Q: The target is an MmcQ/YjbR family DNA-binding protein from an unclassified Mumia: MAVIDDVRSLGSELERSYEVYVRGRLKFRVKQIVYVAFSLDERVMGFGFPKEERAGLVASAPNTFHLPSESDMRFSWVHADLAALDPREARELVVDAWRMVVPQKVSRAYDLIHPHGPG

The starting binder is a nanobody, numbered sequentially along its chain: QVQLQESGGGLVAAGGSLRLSCAASGNNLSILEGGWYRQAPGKERELVASIDFFGETDYADSVKGRFTISRDNAKNTVYLAMASLKPEDTAVYYCAAEVITTASGPDDLLIAKDYWGQGTQVTVSS

In silico complex, binder last:
């Protein structure tokens, strides 16, 4: 069962990534791109995810993953209930969202340091 | 270019109601989160209500139970319904929002910036 503290440190530790709070809600950014966002109560994590694959993700675990609202379906984005993830799953989702927003060489440098993924 | 325009302010008697609107102008945009602030003369600007991408709302204690923030994503508009208004609610009300555009990045990523409206006056008379 994951909580925000299982992933919070990644927001500042991943290369080029930083944390920001906007009106009380935590977000992880690279430049002006929000690749992870949290609800105010910190129970829901939104994260970058390929549009072509998200229907399959939601279908695989519909109690865990949810599509964004209809007006937001155009963004590469999915929501997850943190409590329905284990901590390693939550960290892997954050790292994979970050890979979408950094150059491939930055993503590959992470793999050299973390050959078994985010612990 | 994104602009926020507030409307719906005015003069109202104590106990009355007003509904403020904040419309984001532009194409292919979405509000990641929005908020209403107010500033009375001689006071600091304070956040009175906020709503996020997930639909979760939060309120300052001074307005809980009287004010309701909502969002209409189809119209890119954030509303503040104000009921049981008091003279202490007299202020300039400002909309702020973090806004995402689809035109500004590869792979339809959430490129977001924070915007502010010009303000609308609310005056509550006794």
């Amino acid at each position: 069962m994951a909580v925000i503290d299982d992933v919070r440190s990644l927001g500042s530790e991943l290369e080029r990534s930083y944390e920001v709070y906007v009106r009380g809600r935590l977000k992880f950014r690279v430049k002006q791109i929000v690749y992870v966002a949290f609800s105010l109560d910190e129970r829901v994590m939104g994260f970058g995810f390929p549009k072509e694959e998200r229907a399959g993700l939601v279908a695989s675990a519909p109690n865990t993953f949810h599509l964004p609202s209809e007006s937001d379906m155009r963004f590469s984005w999915v929501h997850a209930d943190l409590a329905a993830l284990d901590p390693r799953e939550a960290r892997e989702l954050v790292v994979d969202a970050w890979r979408m927003v950094v150059p491939q060489k930055v993503s590959r440098a992470y793999d050299l340091i973390h050959p078994h993924g985010p612990g | 270019q994104v602009q926020l325009q507030e409307s719906g302010g005015g003069l109202v008697a104590a106990g009355g109601s007003l509904r403020l609107s904040c419309a984001a102008s532009g194409n292919n945009l979405s509000i990641l989160e929005g908020g209403w602030y107010r500033q009375a003369p001689g006071k600091e600007r304070e956040l009175v209500a906020s709503i996020d991408f997930f639909g979760e709302t939060d309120y300052a204690d001074s307005v809980k139970g009287r004010f309701t923030i909502s969002r209409d994503n189809a119209k890119n508009t954030v509303y503040l319904a104000m009921a049981s208004l008091k003279p202490e609610d007299t202020a300039v009300y400002y909309c702020a929002a973090e806004v995402i555009t689809t035109a500004s990045g590869p792979d339809d990523l959430l490129i977001a910036k924070d915007y502010w409206g010009q303000g609308t006056q609310v005056t509550v008379s006794s």

How does it sit?

A: The structures and binding changes here all come from computation, not from experiment. CDR1 and CDR2 meet the target's Arg23 and Arg25 with acidic side chains, while the binder's Phe54 lies against the strands around target Ala37, Val44 and His79. CDR3 pairs its backbone with target Gln32, Val34 and Ser76, packs around Phe75, and forms salt bridges to Arg23, Lys27, Arg29 and Lys51. This design is the first template, the best so far, on which mutations are made and judged.

Q: What happens with aspartate in place of Gly35 and glutamate in place of Ser50?

A: Predicted affinity is lower. Asp35 forms salt bridges with target Arg23 and Arg25, and Glu50 turns a hydrogen bond to Arg25 into another. However, the binder's Glu33 shifts from Arg23 to Arg25 and Lys27, so the added acids may crowd an already well-paired patch.

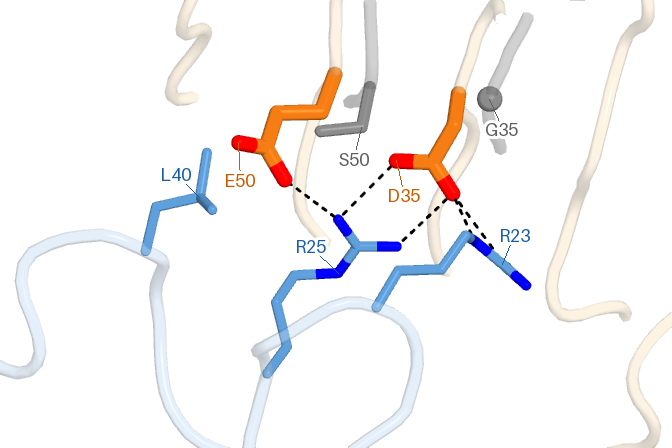
Glu50 and Asp35 near Arg23, Arg25 and Leu40, with old side chains gray, new ones orange and target residues blue. The close-ups each come from a single predicted structure, whose polar contacts are dashed; the text follows the consensus of the predictions, so the two can differ.

Q: And asparagine in place of both Glu56 and Asp108?

A: Predicted affinity is about the same. Position 56 escapes a like charge, target Asp41, but stops packing there and on Leu40. Asn108 loses the salt bridge to target Lys51 while retaining its packing and backbone bond. That charge may be dispensable, or the effects may cancel.

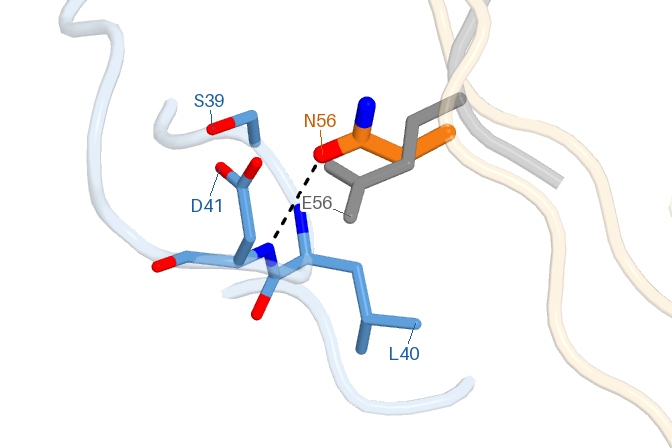
Asn56 beside target Ser39, Leu40 and Asp41.

Q: What about alanine in place of Asp108, with phenylalanine in place of Leu110?

A: This pair is expected to hurt. Ala108 keeps the backbone bond to target Ser76 but gives up the salt bridge and the packing on Lys51, Arg74 and Phe75. Phe110 touches the same residues as leucine. Since asparagine seems tolerated at 108, lost packing is a plausible cause, though the ring's bulk could contribute.

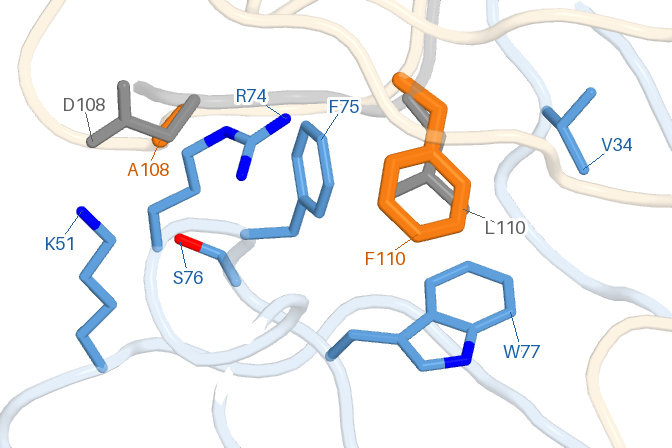
Ala108 and Phe110 among target Val34, Lys51, Phe75 and Trp77.

Q: Lysine in place of Gly35, phenylalanine in place of Glu98 and asparagine in place of Asp108?

A: Predicted affinity is far lower, and no reliable binding arrangement emerges. In the template, Glu98 pairs with target Lys27 and Arg29, which phenylalanine cannot do, and lysine at 35 would bring positive charge near Arg23. Both probably clash with this basic surface.

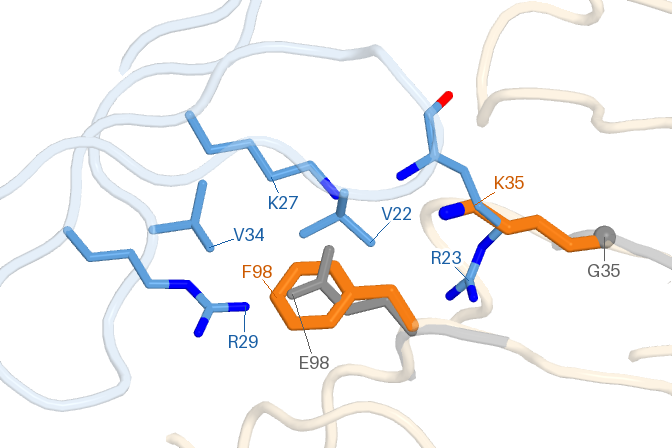
Phe98 and Lys35, laid onto the earlier pose, near target Arg23, Lys27 and Arg29.

Q: How about leucine in place of Ile51 and arginine in place of Thr101?

A: Little change in binding is expected. Either side chain at 51 only grazes target Arg25, and neither at 101 makes a lasting contact, so these positions seem peripheral.

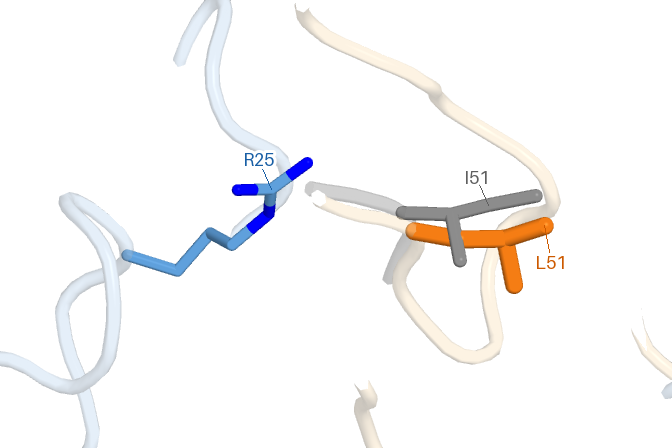
Leu51 near target Arg25.

Q: What comes of asparagine in place of Ser30 and alanine in place of Gly34?

A: They are expected to help, and this design becomes the template. Like serine, Asn30 bonds to target Asp72 and rests on Phe75, but its longer amide also hydrogen-bonds to Arg74 and the Ser71 backbone. The binder's Leu29 loses its bond to Arg74, and Ala34 hardly reaches Arg23. The richer network at 30 is the likelier cause, though it is not isolated.

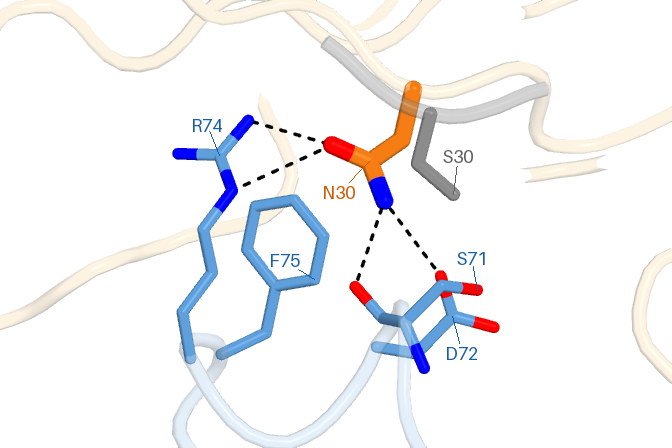
Asn30 with target Ser71, Asp72, Arg74 and Phe75.

Q: Asparagine in place of Thr57, plus proline in place of Asp58?

A: Predicted affinity drops. Position 57 loses only a faint touch on target Arg25, and Pro58 lies against Leu40 as aspartate does. The contacts do not explain this; proline may strain the binder's backbone.

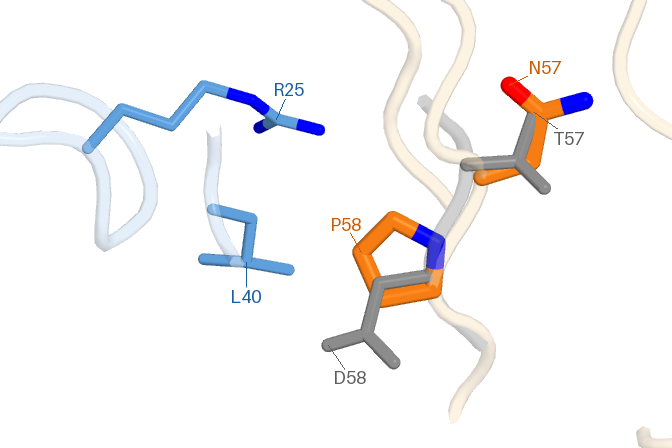
Asn57 and Pro58 near target Arg25 and Leu40.

Q: What about glutamine in place of Glu33, leucine in place of Ile100 and threonine in place of Asp108?

A: Together they are expected to hurt badly. Gln33 trades salt bridges with target Arg23 and Lys27 for hydrogen bonds to Arg23 and Val22. Thr108 likewise has only a hydrogen bond to Lys51, and neighboring Asp107 lets go of target Ser76. Leu100 still rests on Phe75. Removing two acids from a basic interface probably costs too much, especially at 33.

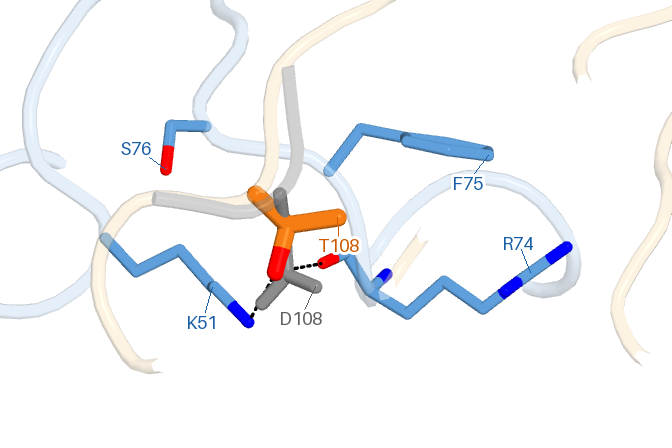
Thr108 with target Lys51, Arg74, Phe75 and Ser76.

Q: And methionine in place of both Asn28 and Leu110?

A: Predicted affinity holds steady. Met28 keeps a backbone bond to target Arg74 and adds packing there. Met110 stops packing on target Val34 but preserves the backbone pairing and the contacts with Phe75 and Trp77, which may matter more.

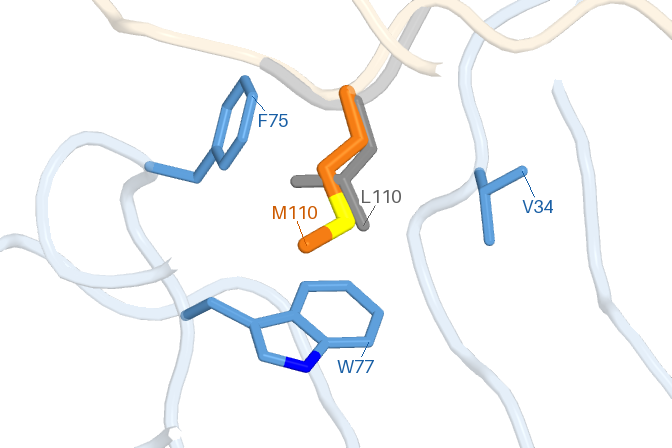
Met110 beside target Val34, Phe75 and Trp77.

Q: Serine in place of Gly35, with phenylalanine in place of Ser50?

A: A steep fall in affinity is predicted, with no dependable placement on the target. The template's Ser50 sits against target Arg23 and hydrogen-bonds to Arg25; a large ring cannot make that bond and may not fit. Gly35, also near Arg23, may need to stay small, but its role is not separated from the other mutations.

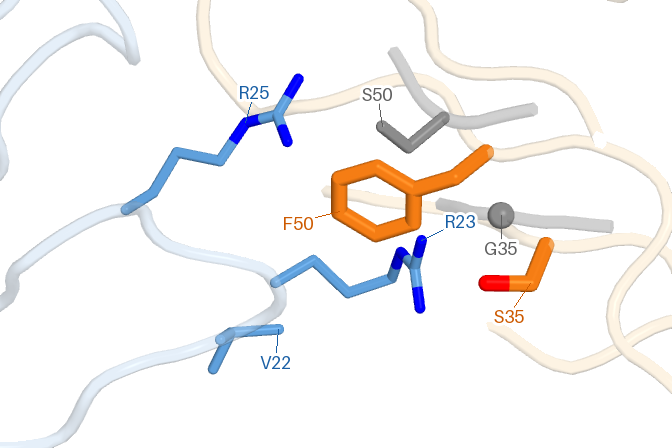
Phe50 and Ser35 with target Val22, Arg23 and Arg25.

Q: What happens with valine in place of Phe53 and threonine in place of Phe54?

A: Predicted affinity is much lower. Phe53 lies against target Asp72 and Trp77, whereas valine just brushes Asp72. Phe54 covers a broad patch including target Ala37, Phe38, Val44 and His79, where threonine finds no stable contact. The short side chains apparently leave this surface uncovered.

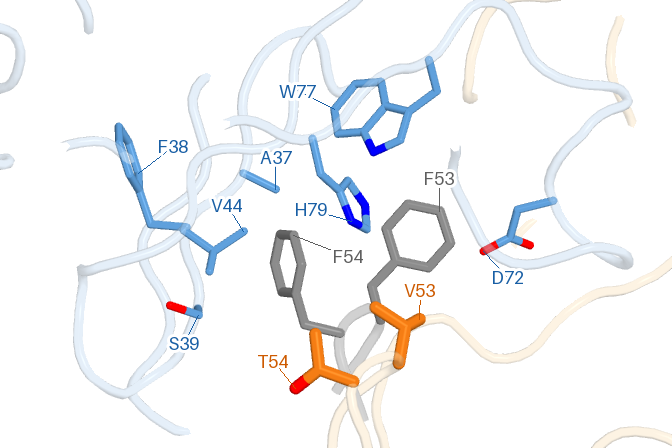
Val53 and Thr54 near target Ala37, Val44, Asp72, Trp77 and His79.

Q: And glutamate in place of Phe53, with arginine in place of Ile111?

A: Predicted affinity is higher, making this the new template. Glu53 packs on target Trp77 and His79 and hydrogen-bonds to both, which phenylalanine cannot do. Arg111 rests on target Ile33, which isoleucine only skims. Either could contribute, but position 53 evidently need not be aromatic, suggesting that Phe54 is the important ring.

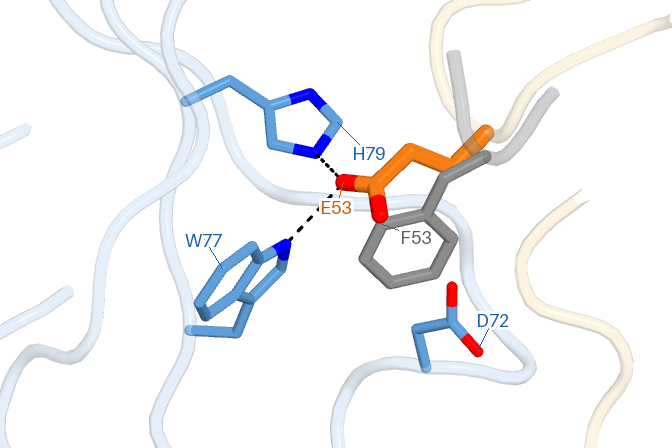
Glu53 with target Asp72, Trp77 and His79.

Q: How about phenylalanine in place of Asn28, aspartate in place of Ala34 and arginine in place of Asp114?

A: This design is expected to hurt severely, and its position on the target becomes uncertain. Asp114 forms a salt bridge with target Arg23, so arginine would plausibly turn attraction into repulsion. The ring at 28, beside target Arg74, or the acid at 34, near Arg23, could add to the damage.

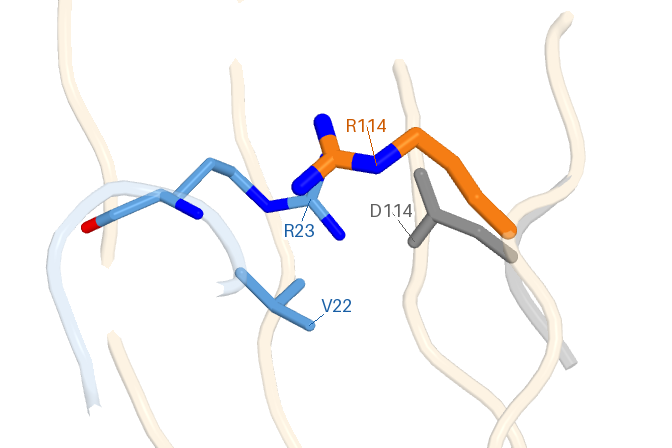
Arg114, laid onto the earlier pose, near target Val22 and Arg23.

Q: Methionine in place of Leu29, leucine in place of Pro106 and glutamate in place of Asp114?

A: These are expected to help, and the template takes all three. Met29 restores a backbone bond to target Arg74, Glu114 keeps the salt bridge to Arg23, and position 106 stays clear of the target. The binder's Leu110 stops packing on target Val34. A longer acid may reach Arg23 more comfortably, but these modest contact changes do not settle the cause.

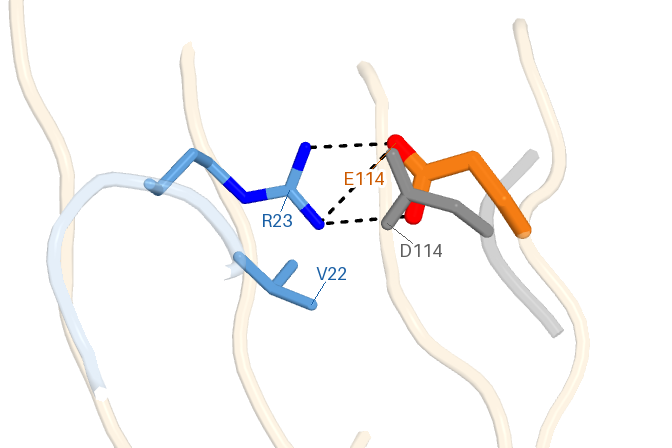
Glu114 near target Val22 and Arg23.

Q: What about valine in place of Met29, aspartate in place of Glu33 and glycine in place of Ala34?

A: Predicted affinity is essentially unchanged. Val29 loses the bond to target Arg74, and Gly34, like alanine, scarcely meets Arg23. Asp33 no longer packs on target Val22 but keeps both salt bridges, to Arg23 and Lys27, suggesting that charge matters more than length there.

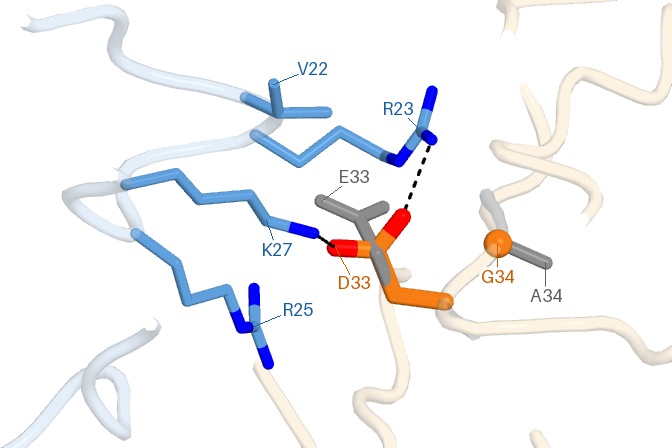
Asp33 and Gly34 near target Val22, Arg23, Arg25 and Lys27.

Q: And isoleucine in place of both Met29 and Leu110, with aspartate in place of Lys113?

A: No clear change in affinity is predicted. Ile29 gives up the bond to target Arg74, and Ile110 regains packing on Val34. Unlike lysine, Asp113 engages the target, through a salt bridge to Arg29 and a hydrogen bond to Gln32. Meanwhile the binder's Glu98 loses Lys27 and its Asn30 loses Asp72, so gains and losses may balance.

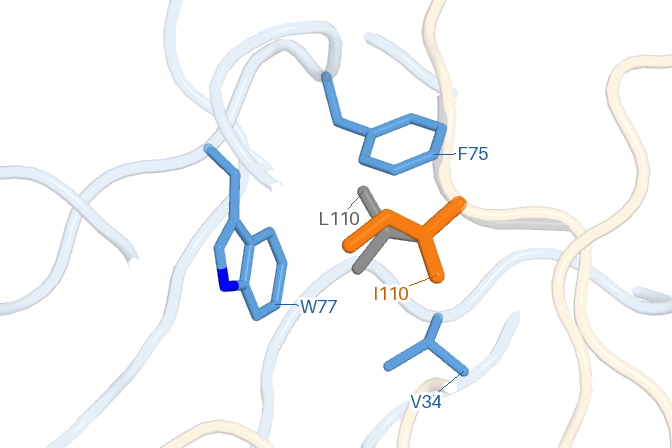
Ile110 with target Val34, Phe75 and Trp77.

Q: Which design is best overall?

A: It is the template carrying Met29, Asn30, Ala34, Glu53, Leu106, Arg111 and Glu114, with a confidently modelled interface and far higher predicted affinity than the start: QVQLQESGGGLVAAGGSLRLSCAASGNNMNILEAGWYRQAPGKERELVASIDEFGETDYADSVKGRFTISRDNAKNTVYLAMASLKPEDTAVYYCAAEVITTASGLDDLLRAKEYWGQGTQVTVSS

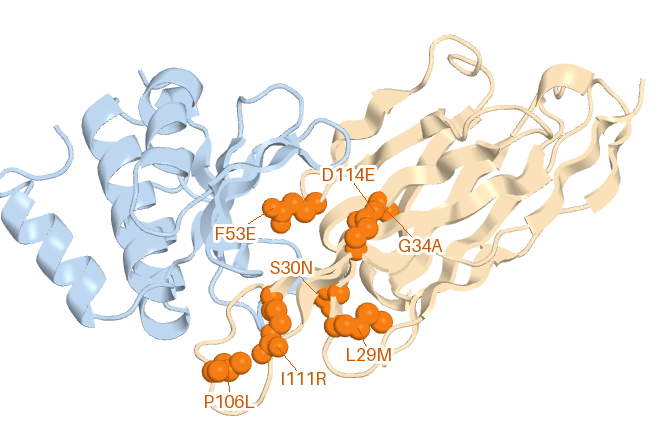
The whole final complex, target pale blue and binder pale orange, with side chains that differ from the start as orange spheres.

Q: What does this target want from a binder?

A: The predictions favor acids at binder positions 33, 98 and 114, facing target Arg23, Lys27 and Arg29, with small residues at 35 and 50. They favor a large ring at 54 over the patch around target Ala37 and Val44, glutamate at 53 bonding to Trp77 and His79, and asparagine at 30 for the Ser71 to Arg74 stretch.

In CDR3, the favored designs keep the backbone pairing with target Gln32, Val34 and Ser76, aspartate or asparagine at 108, and leucine, isoleucine or methionine at 110 against Phe75 and Trp77.

The predictions disfavor positive charge near target Arg23, extra acids or bulk at binder positions 35 and 50, neutralizing 33 or 98, shrinking 54, and proline at 58. Because the mutations come in groups, each single-position preference remains an inference.